Designing a minibinder against a coral NF-κB inhibitor-like protein

Our target was nuclear factor of kappa light polypeptide protein enhancer in B-cells inhibitor-like 1, from the coral Desmophyllum pertusum, or possibly one domain of it. The site was a mostly helical surface mixing nonpolar and charged side chains.

The target sequence: MPSKADEEARHIYDKKVGSFIENTPSTIRYADVPWPCDGTAEDMVAVMLSGEEEQNVIRKRIKELALFWHPDKFFLRFGDNLSSQDRELITDAVLDISKQISAFWKGNDSEMQCT

The starting binder, 74 residues long: SLSEEEKKAIKKMIKELEKKIEDSRKEEKKSIKKLKKASGGKGDDDDIDELELKFLFRRLPYLIEYYKLEKLLN

Structure prediction before any mutation:
């Protein structure tokens, strides 16, 4: 059973993303990006998935996260607004998050391997 | 710091990765069109998203390498 702290952390993240999308800065600095937490990409994905136990809900959640954080999607949506000063640092973090999301996708899709 | 020969080699690798990435994007568009045509133009948004994610995750390693090499040229 997920803890109340896990569900609250996910809720805080969802609010951050919603606010960022609604009020996207014309110049996006590193601190403006709605990072789920201060930890590693693994920690961040754990926060974004926290409180989810049901497999089809987790799978749907992973799709939503990939469509936001994958570099093709993230940079298509926000690339022109990224601060040149912070672009490299933001890019590295986005790539790290995307790698972790991909790992969770493969782990949750293990029974989907058909010829 | 990188020599001019090293910079040229990295630029060549970047061009090869750009082609692989673009080919993947073209394949994705073609596959999505096939899915929509097979479903009579009523592609389910979840089915389209699933196909899109398959291609996104397939090309992610190329994108990671591309950004690593681009960083080296800075």

The binder's second helix supplied most contacts, with L53, L56, F57 and L60 in the middle of the interface and E50 and K71 forming salt bridges toward either end. Every structure and every effect on binding here came from computation, with no experiment behind it. Each candidate was made from the best design so far, which I will call the reference.

1. Once L56→T, R59→Y and K71→G were made, the predicted interaction with the target was severely undermined. Threonine kept the backbone hydrogen bond to target H70 but no longer reached K73. Tyrosine replaced a salt bridge to target D72 with a hydrogen bond, and glycine gave up the bridges to target E88 and D92. Any of these losses could have contributed.

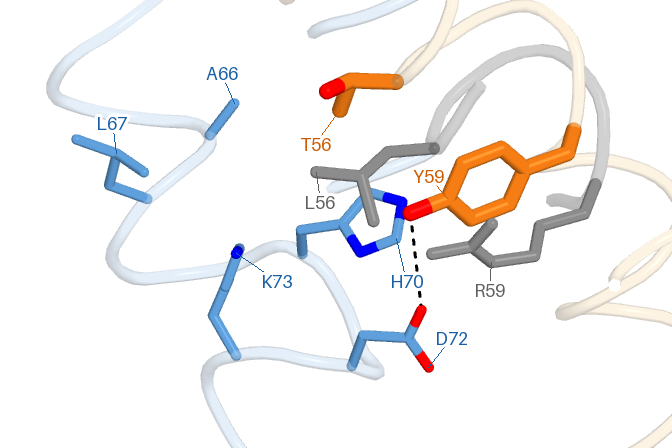
L56→T and R59→Y near target H70, D72 and K73, with old side chains gray, new ones orange and target residues blue. Dashes in these pictures mark polar contacts in a single prediction; the text counts only contacts that most of the models share.

2. With L56→V alone, the binder's modelled hold on the target loosened. Like threonine, valine stayed against target H70 and lost K73, and new contacts from binder E50 and L60 did not compensate. Both replacements are shorter than leucine and branch next to the backbone, which probably cost reach and may have suited the helix less well.

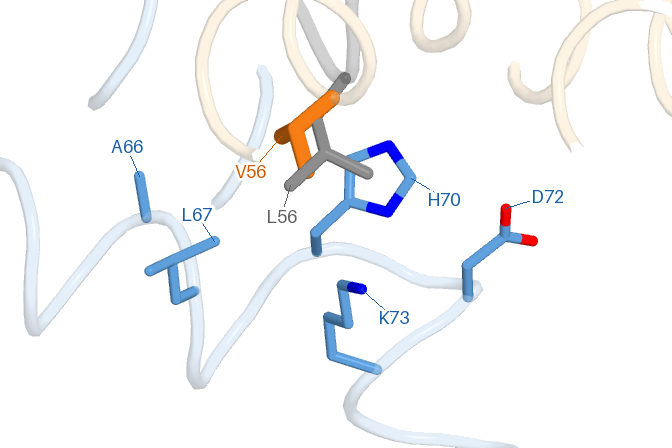
L56→V beside target H70, D72 and K73.

3. The computed effect of E50→P, L56→Y and F57→K on binding was a large reduction. Binder F57 had nestled among target A66, I101, S102 and W105. Now the binder shifted, with the tyrosine occupying much of that patch and the lysine lying against target K106. Proline lost the salt bridge to target R59 and may also have strained the helix.

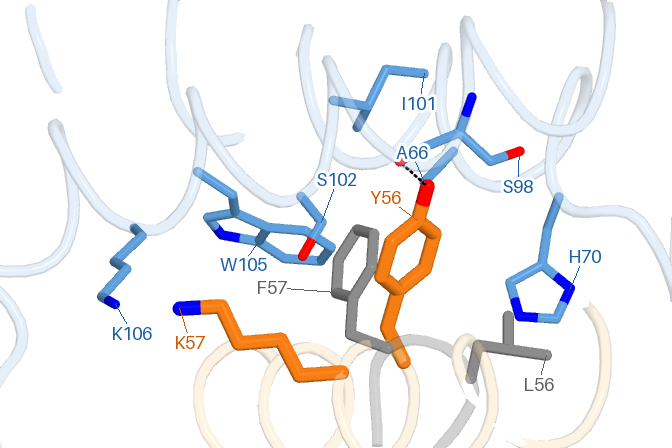
L56→Y and F57→K among target A66, H70, I101, S102, W105 and K106.

4. K71→M versus the reference, still the starting design: the predicted advantage went to the candidate. Lysine had paired with target E88 and D92, whereas methionine rested against E88 and T91, and binder K68 took over the bridge to D92. Binder L60 and L63 also gained contacts. Perhaps a flexible nonpolar chain fitted here while a neighbour handled the charge. This mutation was carried forward.

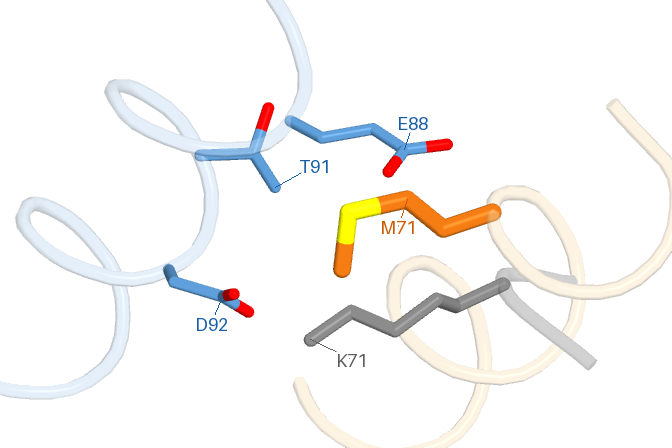
K71→M beside target E88, T91 and D92.

5. As for D49→W, E50→Y and F57→W, the binder ended up binding worse in the model. The first two mutations removed salt bridges to target K63 and R59, respectively. Tryptophan at 57 touched the same target residues as phenylalanine had, so its extra bulk brought no new partner. The lost charge pairs were a plausible cause, though the mutations were not separated.

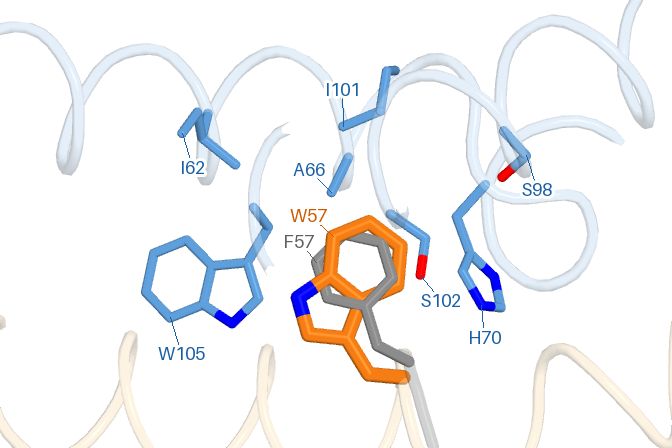
F57→W among target A66, H70, I101, S102 and W105.

6. The F57→Y candidate was compared with the reference, and its predicted binding was judged worse. The ring kept target A66, H70, S102 and W105 but lost I101. Tyrosine adds only a hydroxyl, so I would infer that this largely nonpolar patch accommodated a polar tip poorly.

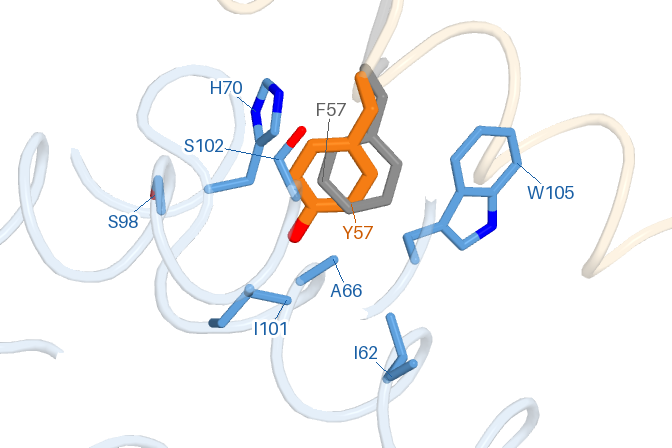
F57→Y among target A66, H70, I101, S102 and W105.

7. Once E50→Q, K54→Y and L63→G were made, the computed interaction was weakened. Neutral glutamine only grazed target R59, where glutamate had formed a salt bridge. Position 54 had no lasting contact before or after. Glycine lost leucine's contacts with target P71 and D72, and its flexibility may have made the helix less stable.

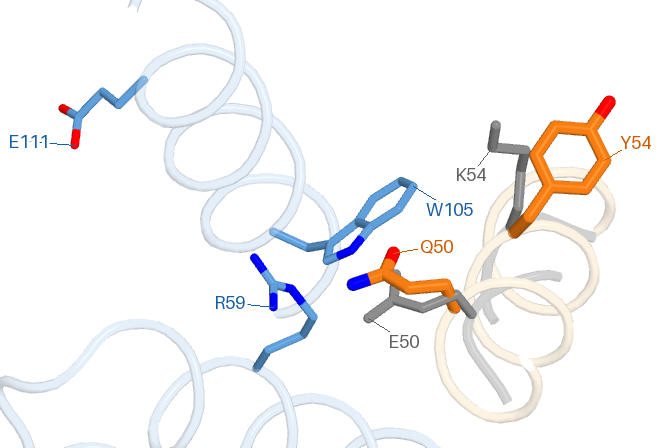
E50→Q and K54→Y with target R59, W105 and E111.

8. With D49→E, L53→E and N74→R, the binder's predicted hold slackened. Position 49 kept its charge yet lost its bridge to target K63. Glutamate at 53 retained leucine's neighbours and hydrogen-bonded to target W105, but perhaps paid for partly burying a charge. At the binder's tip, where asparagine had brushed target E88, arginine came close to the similarly positive R87.

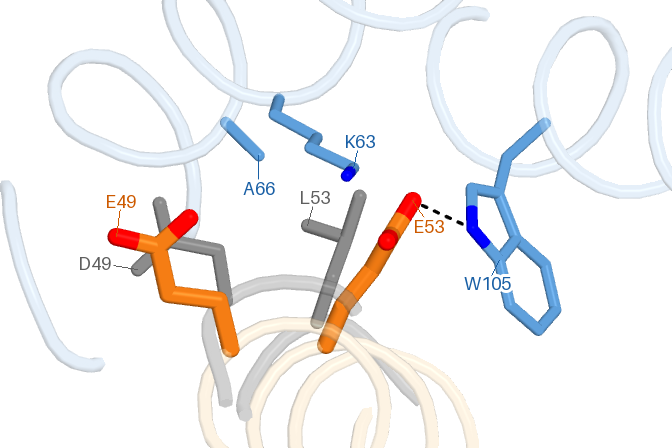
L53→E and D49→E near target K63, A66 and W105.

9. The expected effect of D49→T, E50→L and N74→S, judged against the reference, was neutral. The salt bridges at 49 and 50 disappeared, but threonine still touched target K63, leucine lay against target R59 and W105, and serine hydrogen-bonded to target E88. Binder L56 and F57 shed some contacts, while F57 picked up target I62. Gains apparently offset losses, and the reference stayed.

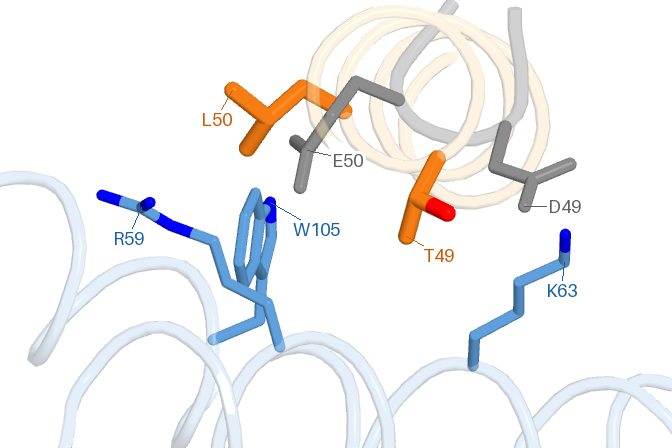
E50→L and D49→T near target R59, K63 and W105.

10. L56→M versus the reference came out as a predicted tie. Methionine kept target K73 and the backbone hydrogen bond to H70, while trading contact with D72 for A66. Set beside valine, this suggested that position 56 accepted a nonpolar chain long enough to span target H70 and K73. Leucine was retained.

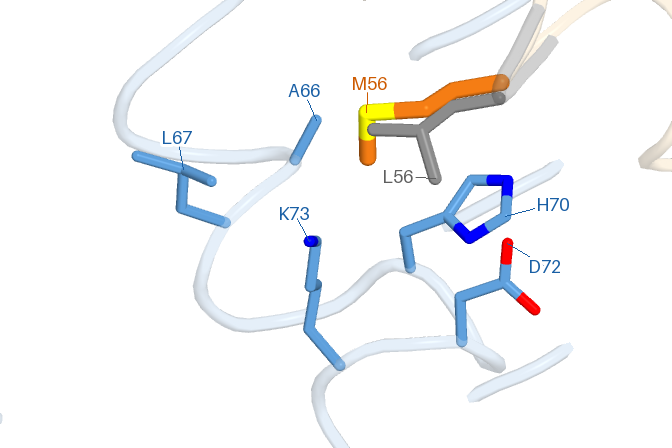
L56→M beside target A66, H70, D72 and K73.

11. As for L60→Y, the binder was predicted to bind far worse. Leucine had sat against target H70, P71 and S98, and tyrosine added I101 and S102. Elsewhere, however, binder F57 lost target H70, binder Y67 lost target T91, and binder K68 approached the like charge of target K99. The ring was probably too bulky, gaining local contacts while disturbing the wider fit.

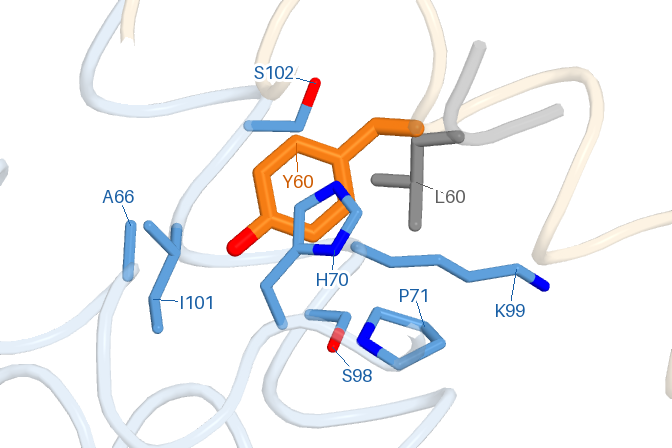
L60→Y among target H70, P71, S98, I101 and S102.

12. The candidate carrying R25→Y, D49→E and L60→N was assessed next, and its computed binding was judged far worse. Positions 25, on the first helix, and 49 lost their salt bridges to target D72 and K63. Asparagine hydrogen-bonded to target H70, S102 and the backbone of S98. Such bonds may not have repaid the cost of stripping water from an amide in leucine's place, although the lost bridges could also have mattered.

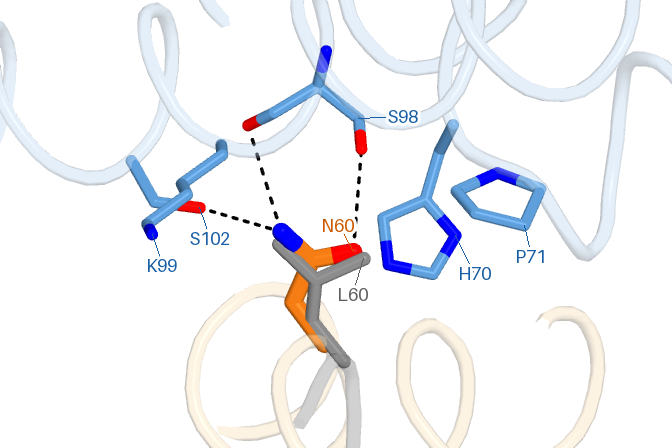
L60→N among target H70, P71, S98 and S102.

13. Once D46→E, E50→L and L60→F were made, the modelled interaction was greatly undermined. Position 46 lost a glancing contact with target K60, and position 50 its bridge to target R59. Phenylalanine echoed tyrosine: it reached target S102, while binder F57 lost target H70 and binder K68 neared target K99. Since E50→L had appeared in a tie, I would suspect the ring first.

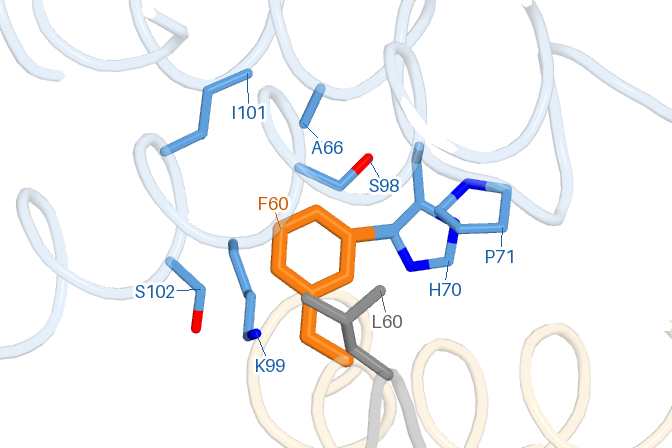
L60→F among target H70, P71, S98, K99 and S102.

14. With E50→K, L56→Q and L63→R, the predicted hold loosened sharply. The binder could not be placed reliably, so there were no new contacts to explain the result. Chemically, the mutations reversed a charge that had paired with target R59 and put polar side chains in place of leucines that had covered target H70 through K73.

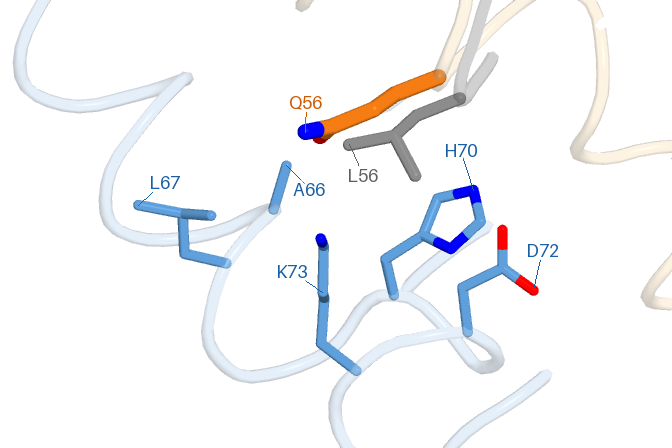
L56→Q with target H70, D72 and K73.

15. The effect of F57→A on computed binding was a reduction. Alanine touched only target W105, giving up A66, H70, I101 and S102. A methyl group cannot fill the space of a ring, and with tyrosine also faring worse, this patch seemed to favor a side chain both large and nonpolar.

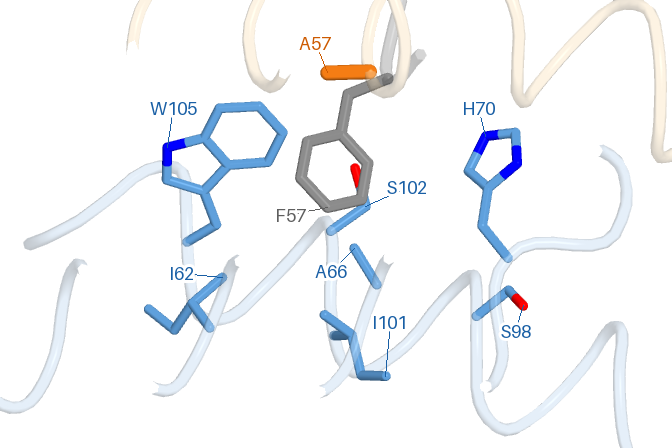
F57→A among target A66, H70, I101, S102 and W105.

16. G43→A, L53→V and L63→N versus the reference: in predicted binding, the advantage lay with the candidate. Valine kept target K63 and W105 and added A66 and L67. Asparagine stayed against target P71 and hydrogen-bonded to D72, while loop position 43 remained without a steady partner. Binder D46 now bridged to target K63, and binder D49 and E52 met target L67. The smaller valine may have let the helix settle closer, but no mutation was isolated. All three were carried forward.

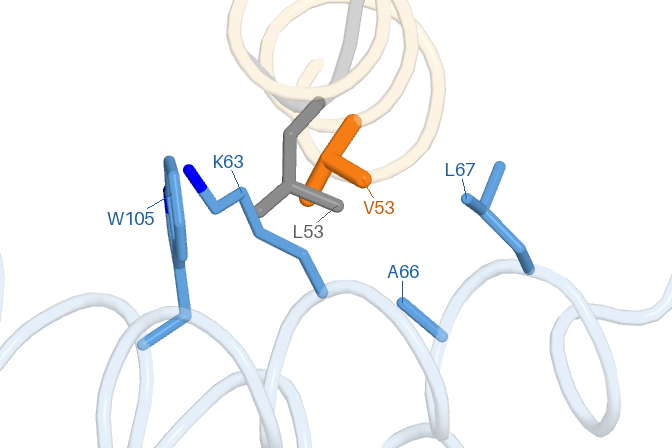
L53→V among target K63, A66, L67 and W105.

17. As for I64→V, the binder was expected to bind about as well as the new reference. Both side chains leaned on target K99, so isoleucine's extra carbon seemed to contribute little. Binder R59 added a close contact with target D72, without evident benefit. Isoleucine stayed.

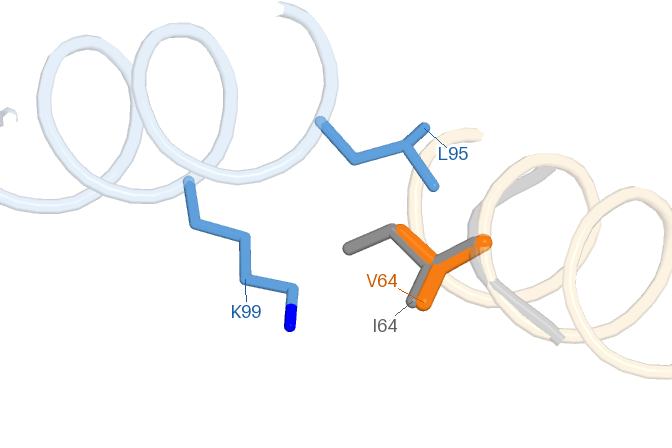
I64→V beside target L95 and K99.

The best design overall was candidate 16, combining G43→A, L53→V and L63→N with the earlier K71→M. Its predicted binding was far better than that of the start, and its interface was modelled with confidence.

Its sequence: SLSEEEKKAIKKMIKELEKKIEDSRKEEKKSIKKLKKASGGKADDDDIDELEVKFLFRRLPYNIEYYKLEMLLN

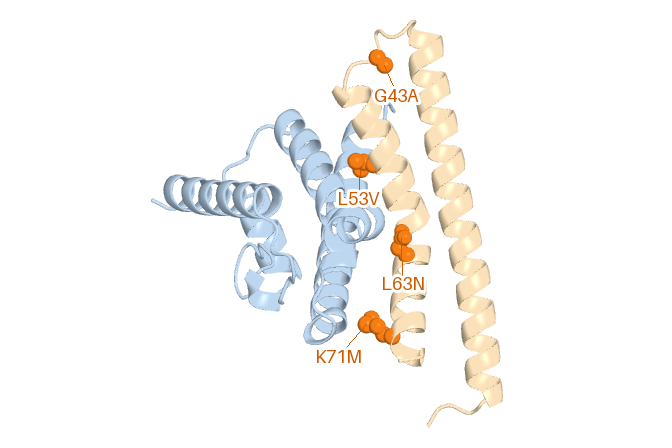
The final complex, with the target pale blue, the binder pale orange and the side chains changed from the start as orange spheres.

So what did this target want from a binder? The predictions favored a helix with a closely fitted nonpolar face at positions 53, 56, 57 and 60. That meant leucine or methionine at 56 against target H70 and K73, phenylalanine at 57 among target A66, I101 and W105, and leucine at 60 against target P71 and S98. Farther along, methionine beat lysine at 71, and either isoleucine or valine served at 64. Valine at 53 and asparagine at 63 were favored as part of a group with alanine at 43. Binder Y67 lay against target F75 and L95 but was never varied.

Around that face, the favored design set acidic residues opposite target R59, K63 and K73, and arginines opposite target D72, though some salt bridges could be traded for other contacts. The predictions argued against aromatic rings at 60, short branched chains at 56, and shrinking F57 or adding a hydroxyl to it. Less directly, they also disfavored polar or charged replacements in the nonpolar centre, even where these made new hydrogen bonds.